Substitutions in a minibinder against a Cytophagales HEAT repeat protein

A lone tryptophan, with two histidines and an arginine nearby, marked the site on the target, a HEAT repeat domain-containing protein from Cytophagales.

Target sequence: MKQIQTLLFFFLFMIDFASTPVSAQSTSDALRNQCLQELRTVLKTEQEWIKVHAAEYLLWIGEPAGVQEVYLEELRQFEKKSPYRIGIWRVLAQASTTPAEKKKWTDQIAAAFADPNGTDRIHAAETLAKLGISPTTVDPEATRKALAGDNRALSLYTLWGATLSDAKSAPANRQKFLDLALARSEETAPRKLGAFIIRRLGGLTTAEWNRLAEAALSEPVSSGLQLNLVHAALVTASPKARQSEPYRLLRIKMLAAKASPALGDQLELATALSEKGIAADLPVLVPMLKHENADVRAGAAYAILKITAKKE

Starting binder, 66 residues: MPLPYDPDLEREFRRDVERLLERVPPGRRRRIRQEVDDTLDENSGISRPVVDALYYSILDGIRRRI

A model of the two together, with the target as the first chain:
């Protein structure tokens, strides 16, 4: 009697264990298809920068079908609409299949950067840097003037891009951006710009990362930029730093944003997890596919696709 | 349709604008506020990193008028 009951319990455990994971691969495939469909829906139904983000997410995950066609139509309708035209050219450049085709669109972005009377110079400078294109390489005189000029935001985004082709100056330039992000005497907007540039530029030494991580963890919540600093620290962490206690605390801080009503916190969370999320983060991201804001839904879909991207 | 703006971010920016304007001659303040409003209207629907850079550029421009 007792031995039969024991065998029955082991048999039930073995059956339950063997049947408990309904095919994890099949469930993952369904979730990935849902996320791809969400990105396609956002691309179709949204406008301007939400539409640009969905297009870029599709391109970045290797699902380019139809994206170029959509953005050639956007170009036809909006080619003179600043600053949206920068986003159109940015998508078309990334959708291009040849270097010559890509250059056609990046030349337009470079011309917008170089136009001293243009209303979208800052956006053009940011876009060149995001595309990995040094403004020094494409227009050294416009770069020199922007760096020497009195538009400090344009100068900083131009310096970010110029750093890509100037390894000798990179340590000093990185220190400038880090100092800006961490300067509590500065206004919030320039500090967020500094945090964004550091996140994109990367390449922090151990000492620089420790300084960033400590500052991010101690930043007053009331400043409204703690998650911007936390995001920068998560993304720039070396493999060794990712095993550290500060890194664990930074993750806890970022994941707590799931409960925030602030749109900016939700967007920062989705973006951070798209860059450094792990499988354990999927329960945080899946509910975000139902968020009222389409940019949050697209960001979460992209983060899920990045986390679940195995191979090939 | 432009992206929904972040009202907390814009409120913080607007507060910073008003603090700087307290240091500007009173007779110029309304014109500068109008210039800020016009600049924001021309740049509606831009990406968030560019919003931060735009706010910085506006604040820096006001600072140069003190």
């Amino acid at each position: 009697m007792k031995q039969i009951q024991t065998l029955l319990f082991f048999f039930l455990f073995m059956i339950d264990f063997a049947s408990t994971p309904v095919s994890a691969q099949s469930t993952s495939d369904a979730l990935r298809n849902q996320c791809l469909q969400e990105l396609r829906t956002v691309l179709k139904t949204e406008q301007e920068w939400i539409k640009v983000h969905a297009a870029e997410y599709l391109l970045w995950i290797g699902e380019p079908a139809g994206v170029q066609e959509v953005y050639l139509e956007e170009l036809r309708q909006f080619e003179k609409k600043s600053p949206y035209r920068i986003g159109i050219w940015r998508v078309l450049a990334q959708a291009s299949t040849t270097p010559a085709e890509k250059k056609k669109w990046t030349d337009q972005i470079a011309a917008a950067f170089a136009d001293p009377n243009g209303t979208d110079r800052i956006h053009a400078a940011e876009t060149l840097a995001k595309l990995g294109i040094s403004p020094t390489t494409v227009d050294p005189e416009a770069t020199r003037k922007a760096l020497a000029g009195d538009n400090r935001a344009l100068s900083l985004y131009t310096l970010w891009g110029a750093t890509l082709s100037d390894a000798k100056s990179a340590p000093a330039n990185r220190q400038k951006f880090l100092d800006l992000a961490l300067a509590r005497s500065e206004e919030t907007a320039p500090r967020k710009l500094g945090a964004f540039i550091i996140r994109r530029l990367g390449g922090l030494t151990t000492a620089e990362w420790n300084r960033l991580a400590e500052a991010a963890l101690s930043e007053p919540v009331s400043s409204g930029l703690q998650l911007n600093l936390v995001h920068a620290a998560l993304v720039t962490a070396s493999p060794k730093a990712r095993q550290s206690e500060p890194y664990r605390l930074l993750r806890i801080k970022m994941l707590a944003a799931k409960a925030s009503p602030a749109l900016g916190d939700q967007l920062e969370l989705a973006t951070a997890l798209s860059e450094k999320g792990i499988a354990a983060d999927l329960p945080v991201l899946v509910p975000m596919l139902k968020h009222e804001n389409a940019d949050v839904r697209a960001g979460a879909a992209y983060a899920i696709l990045k986390i679940t991207a195995k191979k090939e | 349709m432009p992206l929904p703006y972040d009202p907390d971010l814009e409120r913080e920016f607007r507060r910073d604008v008003e603090r700087l304007l307290e240091r500007v001659p009173p007779g110029r303040r309304r014109r500068i506020r109008q210039e800020v409003d016009d600049t924001l209207d021309e740049n509606s629907g831009i990406s968030r990193p560019v919003v931060d850079a735009l706010y910085y550029s506006i604040l820096d421009g006001i600072r140069r008028r003190i």

The binder faced the site with its first helix, its third helix and the loop leading into the third. Each round made one substitution in the parent, the best design up to that point. No affinity was measured, and every structure and outcome here was a prediction.

1. Lysine in place of Leu59 made predicted binding far weaker. The leucine, on the third helix, had only grazed target Glu187. A lysine might have paired with that acid, but the variant could not be placed reliably on the target, so no contacts were available to explain the loss. Leucine stayed.

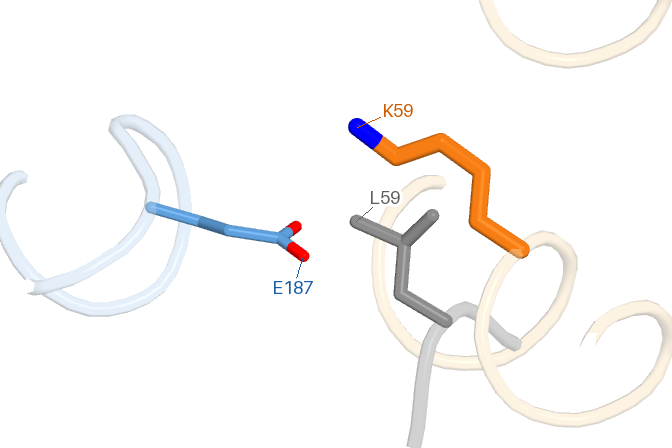
Lysine (orange) in place of binder Leu59 (gray), with target Glu187 in blue. Here and below, any dashes link polar atoms that lie close in one sampled model; the description keeps to bonds found in a majority of the models.

2. With asparagine in place of Ser47, predicted binding was about the same. The loop serine had lightly touched target Trp49, His53 and His123. The longer amide brushed the first two and reached toward target Arg90, Glu126 and Lys130, but engaged none firmly. The parent was kept.

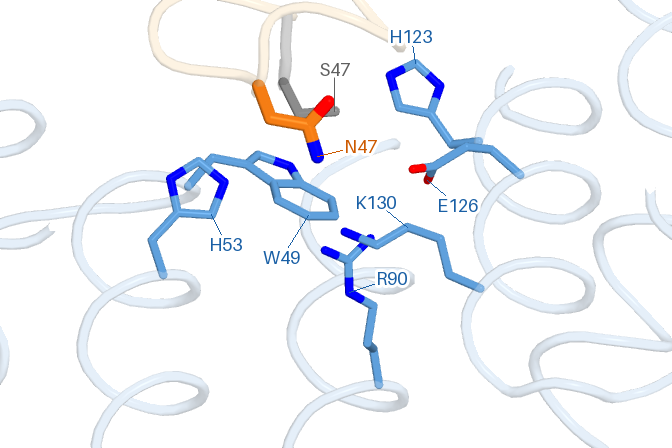
Asparagine in place of binder Ser47, with target Trp49, His53, Arg90 and His123.

3. Aspartate in place of Ser47 gave far stronger predicted binding. Where serine had made only glancing contacts, aspartate lay against target Trp49, hydrogen-bonded to target His53 and formed a salt bridge with target Arg90, while its backbone bonded to target His123. Binder Gly45 also gained a backbone hydrogen bond to the tryptophan. Since the similarly sized asparagine had not helped, the negative charge probably made the difference. This variant became the parent.

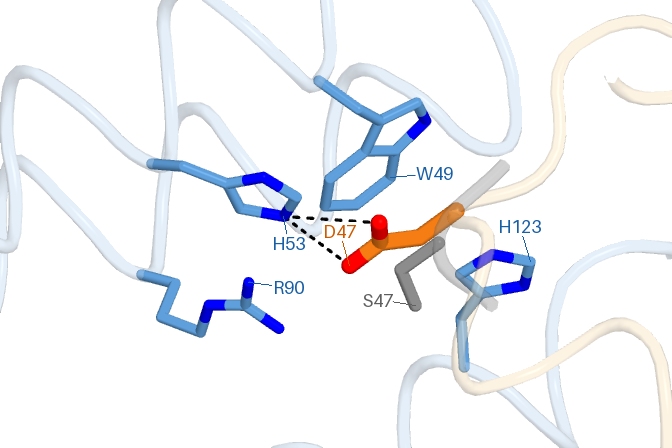
Aspartate in place of binder Ser47, with target Trp49, His53, Arg90 and His123.

4. Histidine in place of Val50 left predicted binding far weaker. Valine, early in the third helix, had rested against target His123 and Glu126, whereas histidine met target Ile122 and His123. Binder Ile46 lost its contact with target His123, and binder Asp47 its backbone bond to it, suggesting that the larger ring crowded the neighboring loop. Valine was retained.

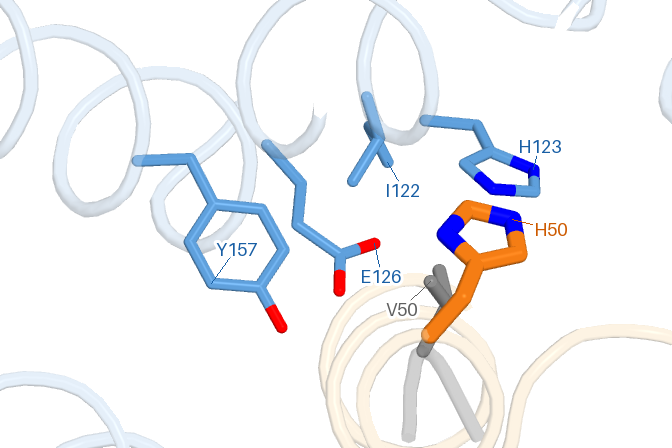
Histidine in place of binder Val50, with target Ile122, His123 and Glu126.

5. Valine in place of Tyr56 strengthened predicted binding. Both third-helix side chains touched target Arg152, Ala153 and Pro190, but valine traded target Leu156 for Ala189 and Leu193. Reaching the nonpolar Leu193 may have helped, although binder Ser57 lost a hydrogen bond to target Asn151. Valine was carried forward alongside Asp47.

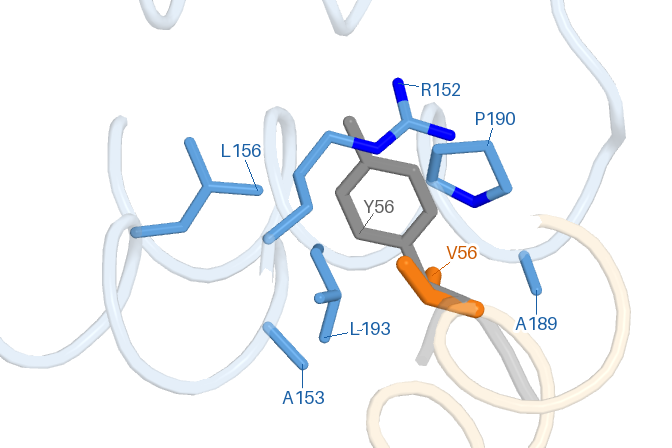
Valine in place of binder Tyr56, with target Arg152, Leu156, Pro190 and Leu193.

6. Asparagine in place of Ser57 made predicted binding stronger again. Serine had only skimmed target Ile122, Asn151 and Ala153. The amide hydrogen-bonded to target Asn151 and the backbone of target Arg152 and Ala153, and nestled against that alanine. Its reach and its ability to both donate and accept hydrogen bonds apparently outweighed the loss of the salt bridge from binder Asp60 to target Arg152. Asn57 joined the parent.

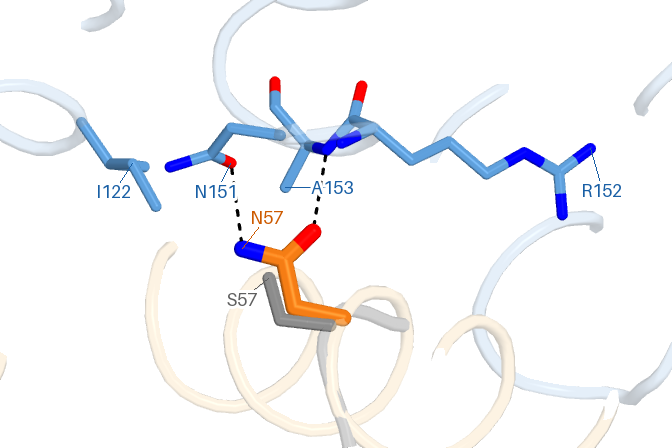
Asparagine in place of binder Ser57, with target Asn151, Arg152 and Ala153.

7. Glycine in place of Ala53 left predicted binding essentially unchanged. The alanine, on the third helix, had leaned on target Tyr157, and glycine made a backbone hydrogen bond to it instead. One small contact seemed to offset the other, and alanine was kept.

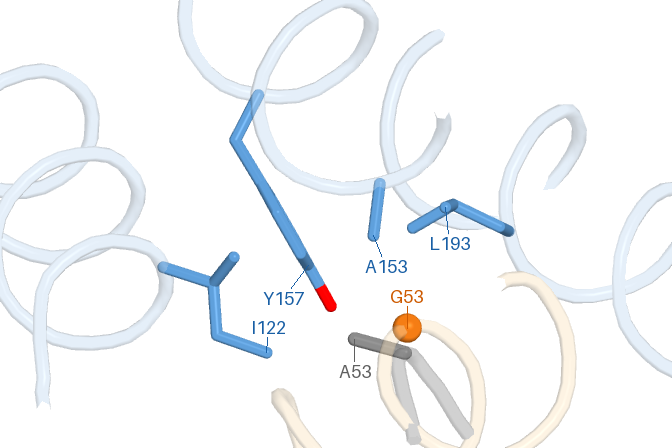
Glycine in place of binder Ala53, with target Ile122, Ala153, Tyr157 and Leu193.

8. With leucine in place of Asp16, predicted binding was much weaker. From the first helix, aspartate had touched target Glu187 and hydrogen-bonded to both the side chain and backbone of target Thr188. Leucine held no lasting contact, and binder Glu12 lost its salt bridge to target Lys192. A hydrocarbon side chain cannot make these hydrogen bonds, which had probably anchored the helix. Aspartate stayed.

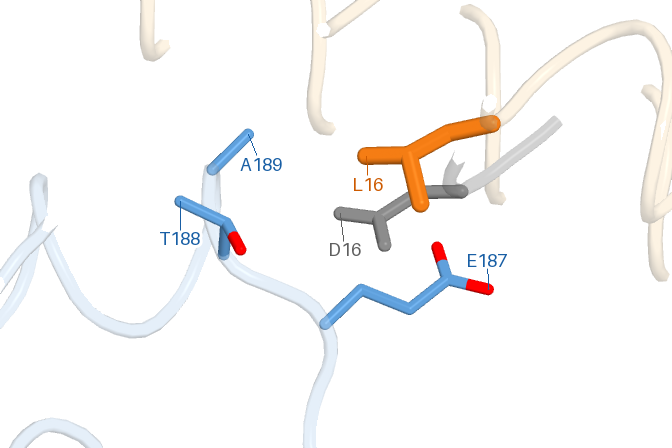
Leucine in place of binder Asp16, with target Glu187, Thr188 and Ala189.

9. Threonine in place of Val56 made no clear difference to predicted binding. Shaped like valine but bearing a hydroxyl, it kept target Pro190 and Leu193 and gave up close contact with target Arg152, Ala153 and Ala189. The two retained contacts may have been enough. The parent was unchanged.

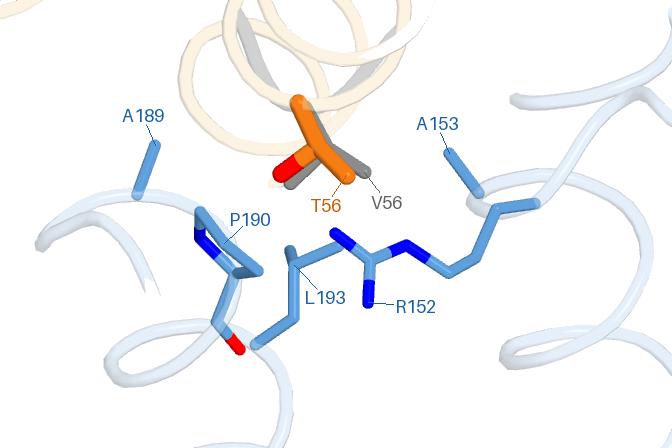
Threonine in place of binder Val56, with target Arg152, Ala153, Pro190 and Leu193.

10. Valine in place of Leu20 weakened predicted binding. Leucine had extended from the first helix to lie against target Glu187, which the shorter valine scarcely reached. Binder Val56 and Asn57 also lost their packing against target Ala153, so the shorter side chain may have altered how the whole binder sat. Leucine was kept.

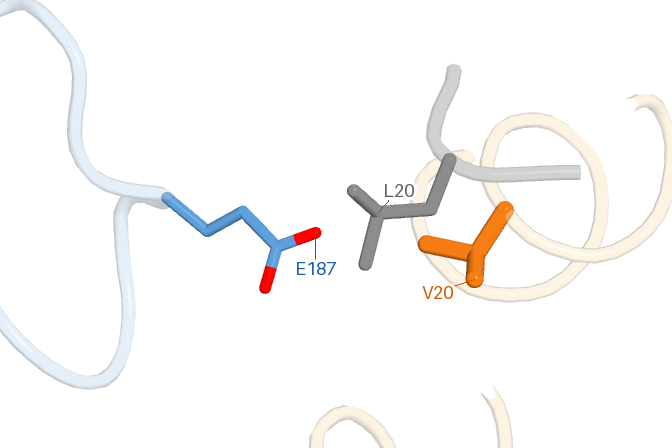
Valine in place of binder Leu20, with target Glu187.

11. With tryptophan in place of Asp52, predicted binding held level. The third-helix aspartate had been loosely in touch with target Ala189, Lys192 and Leu193, while the indole settled against target Lys192 and Phe196. Binder Asn57, however, lost its bond to the target Arg152 backbone and its packing against target Ala153, possibly cancelling the gain. The substitution was not adopted.

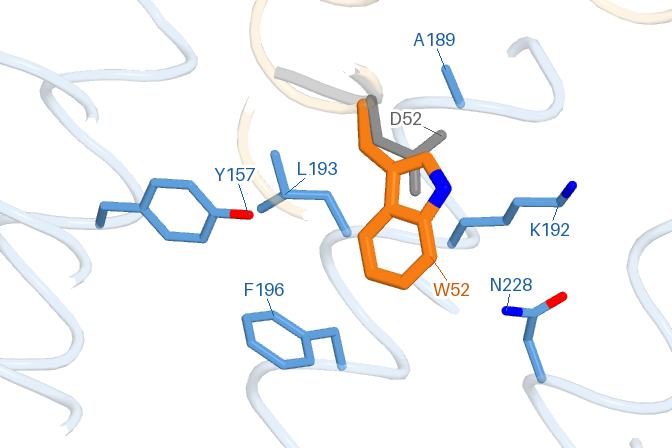
Tryptophan in place of binder Asp52, with target Ala189, Lys192, Leu193 and Phe196.

12. Histidine in place of Leu20 produced far weaker predicted binding. It replaced leucine's packing against target Glu187 with a hydrogen bond, but binder Asp16, one turn away, lost its contact with that glutamate and its bond to the target Thr188 backbone. The polar ring seemed to gain its bond at the expense of a more useful neighbor. The parent stood.

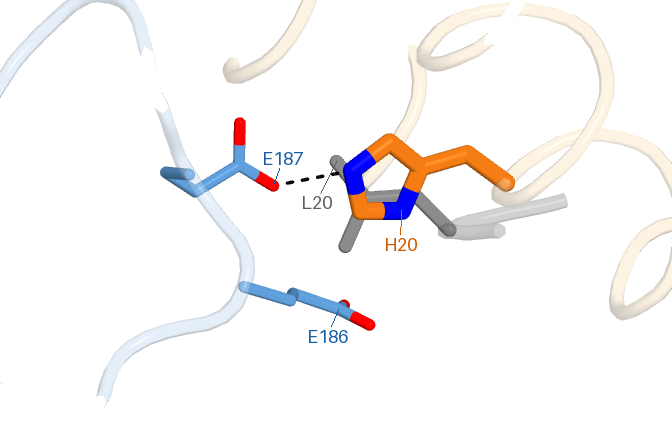
Histidine in place of binder Leu20, with target Glu186 and Glu187.

13. Methionine in place of Leu20 roughly matched the parent in predicted binding. It lay against target Glu187 as leucine had, and no other contacts shifted. Together with rounds 10 and 12, this suggested a preference for a nonpolar side chain longer than valine. Leucine remained.

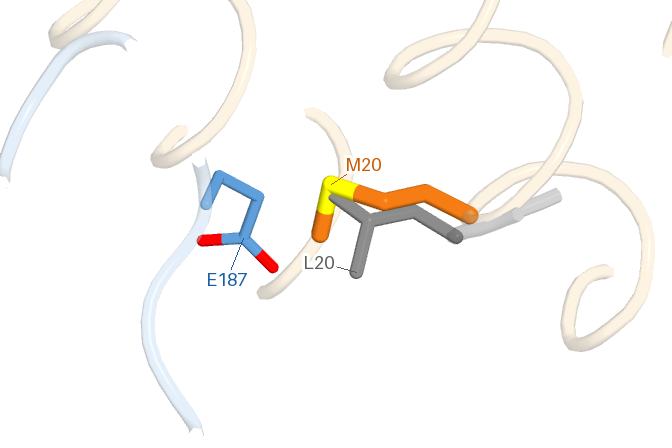
Methionine in place of binder Leu20, with target Glu187.

14. Aspartate in place of Glu12 had little effect on predicted binding. The first-helix glutamate had formed a salt bridge with target Lys192 and touched target Gly224, while the shorter acid merely grazed target Ser223 and Gly224. That bridge seemed to contribute little, unless a new contact between binder Tyr55 and target Ala189 compensated. Glutamate was retained.

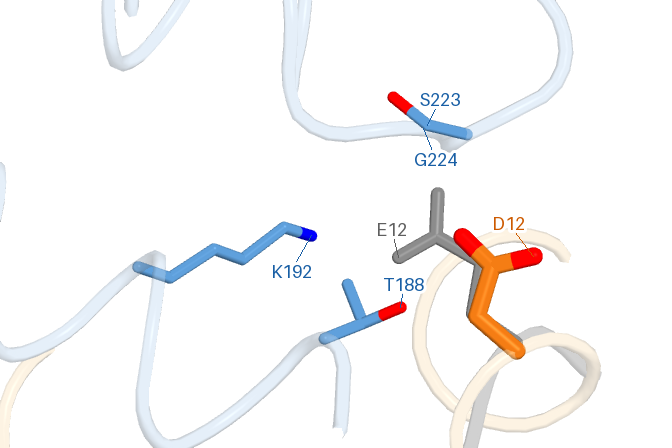
Aspartate in place of binder Glu12, with target Lys192, Ser223 and Gly224.

15. Tyrosine in place of Val56, a return to the starting residue, left predicted binding about the same. It kept all of valine's partners except target Ala189. Unlike the tyrosine replaced in round 5, it reached target Leu193, now in a binder carrying Asn57. Valine's earlier advantage may therefore have depended on its surroundings. The parent kept valine.

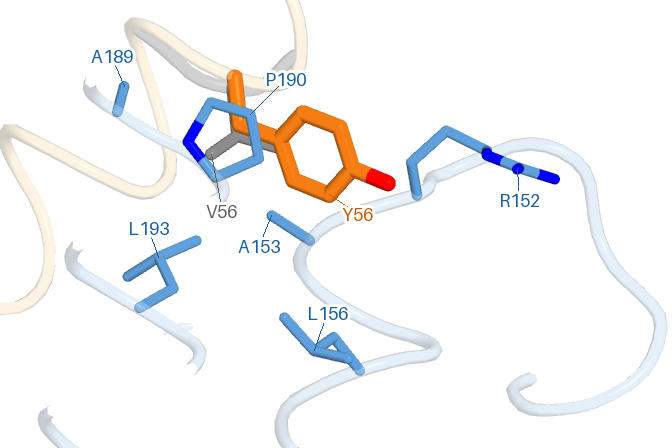
Tyrosine in place of binder Val56, with target Arg152, Ala189, Pro190 and Leu193.

16. Arginine in place of Asn57 gave weaker predicted binding. The hydrogen bonds to target Asn151 and the adjoining backbone disappeared, leaving only a faint contact with that asparagine. Binder Asp60 regained its salt bridge to target Arg152, but this did not make up the loss. A long cation probably fitted poorly where the compact amide had bonded, and asparagine stayed.

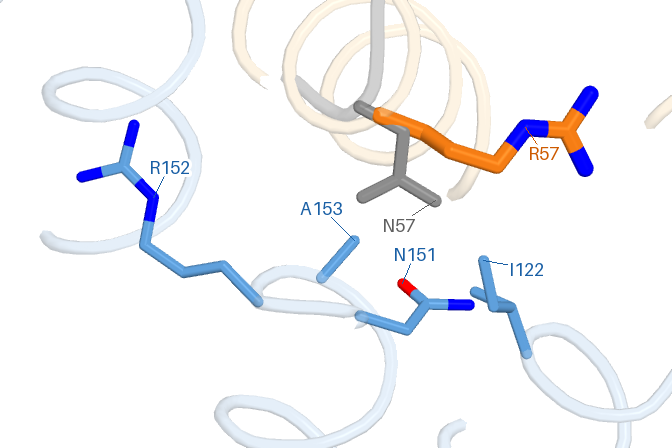
Arginine in place of binder Asn57, with target Asn151, Arg152 and Ala153.

The best design was the parent from round 6, with aspartate in place of Ser47, valine in place of Tyr56 and asparagine in place of Ser57. Its predicted binding was far stronger than that of the starting binder, and its interface was modelled with confidence.

Final sequence: MPLPYDPDLEREFRRDVERLLERVPPGRRRRIRQEVDDTLDENSGIDRPVVDALYVNILDGIRRRI

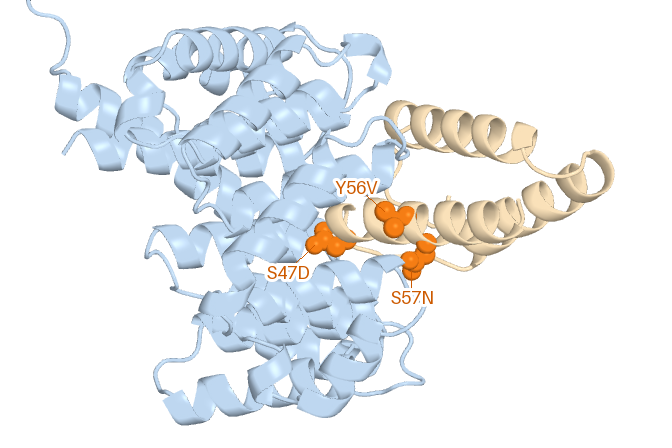
The final complex, with the target pale blue, the binder pale orange and the side chains of binder Asp47, Val56 and Asn57 as orange spheres.

Against this target, the predictions favored three polar anchors on the binder. Aspartate at 47 brought the largest gain, facing target Trp49, His53 and Arg90, where a neutral amide did no better than serine. Aspartate at 16 hydrogen-bonded to target Thr188, and asparagine at 57 to target Asn151 and the backbone just after it.

Around these anchors, the predictions favored nonpolar binder side chains of suitable size: valine at 50, leucine or methionine at 20, and leucine over lysine at 59. With Asn57 present, position 56 accepted valine, threonine or tyrosine, each touching target Pro190 and Leu193. Binder positions 12, 52 and 53 each tolerated the one alternative tried.

The choices to avoid, by the same predictions, were histidine at 20 or 50, leucine at 16 and lysine at 59, and to a lesser degree valine at 20 and arginine at 57. New contacts brought no predicted gain when they came at the expense of an anchor.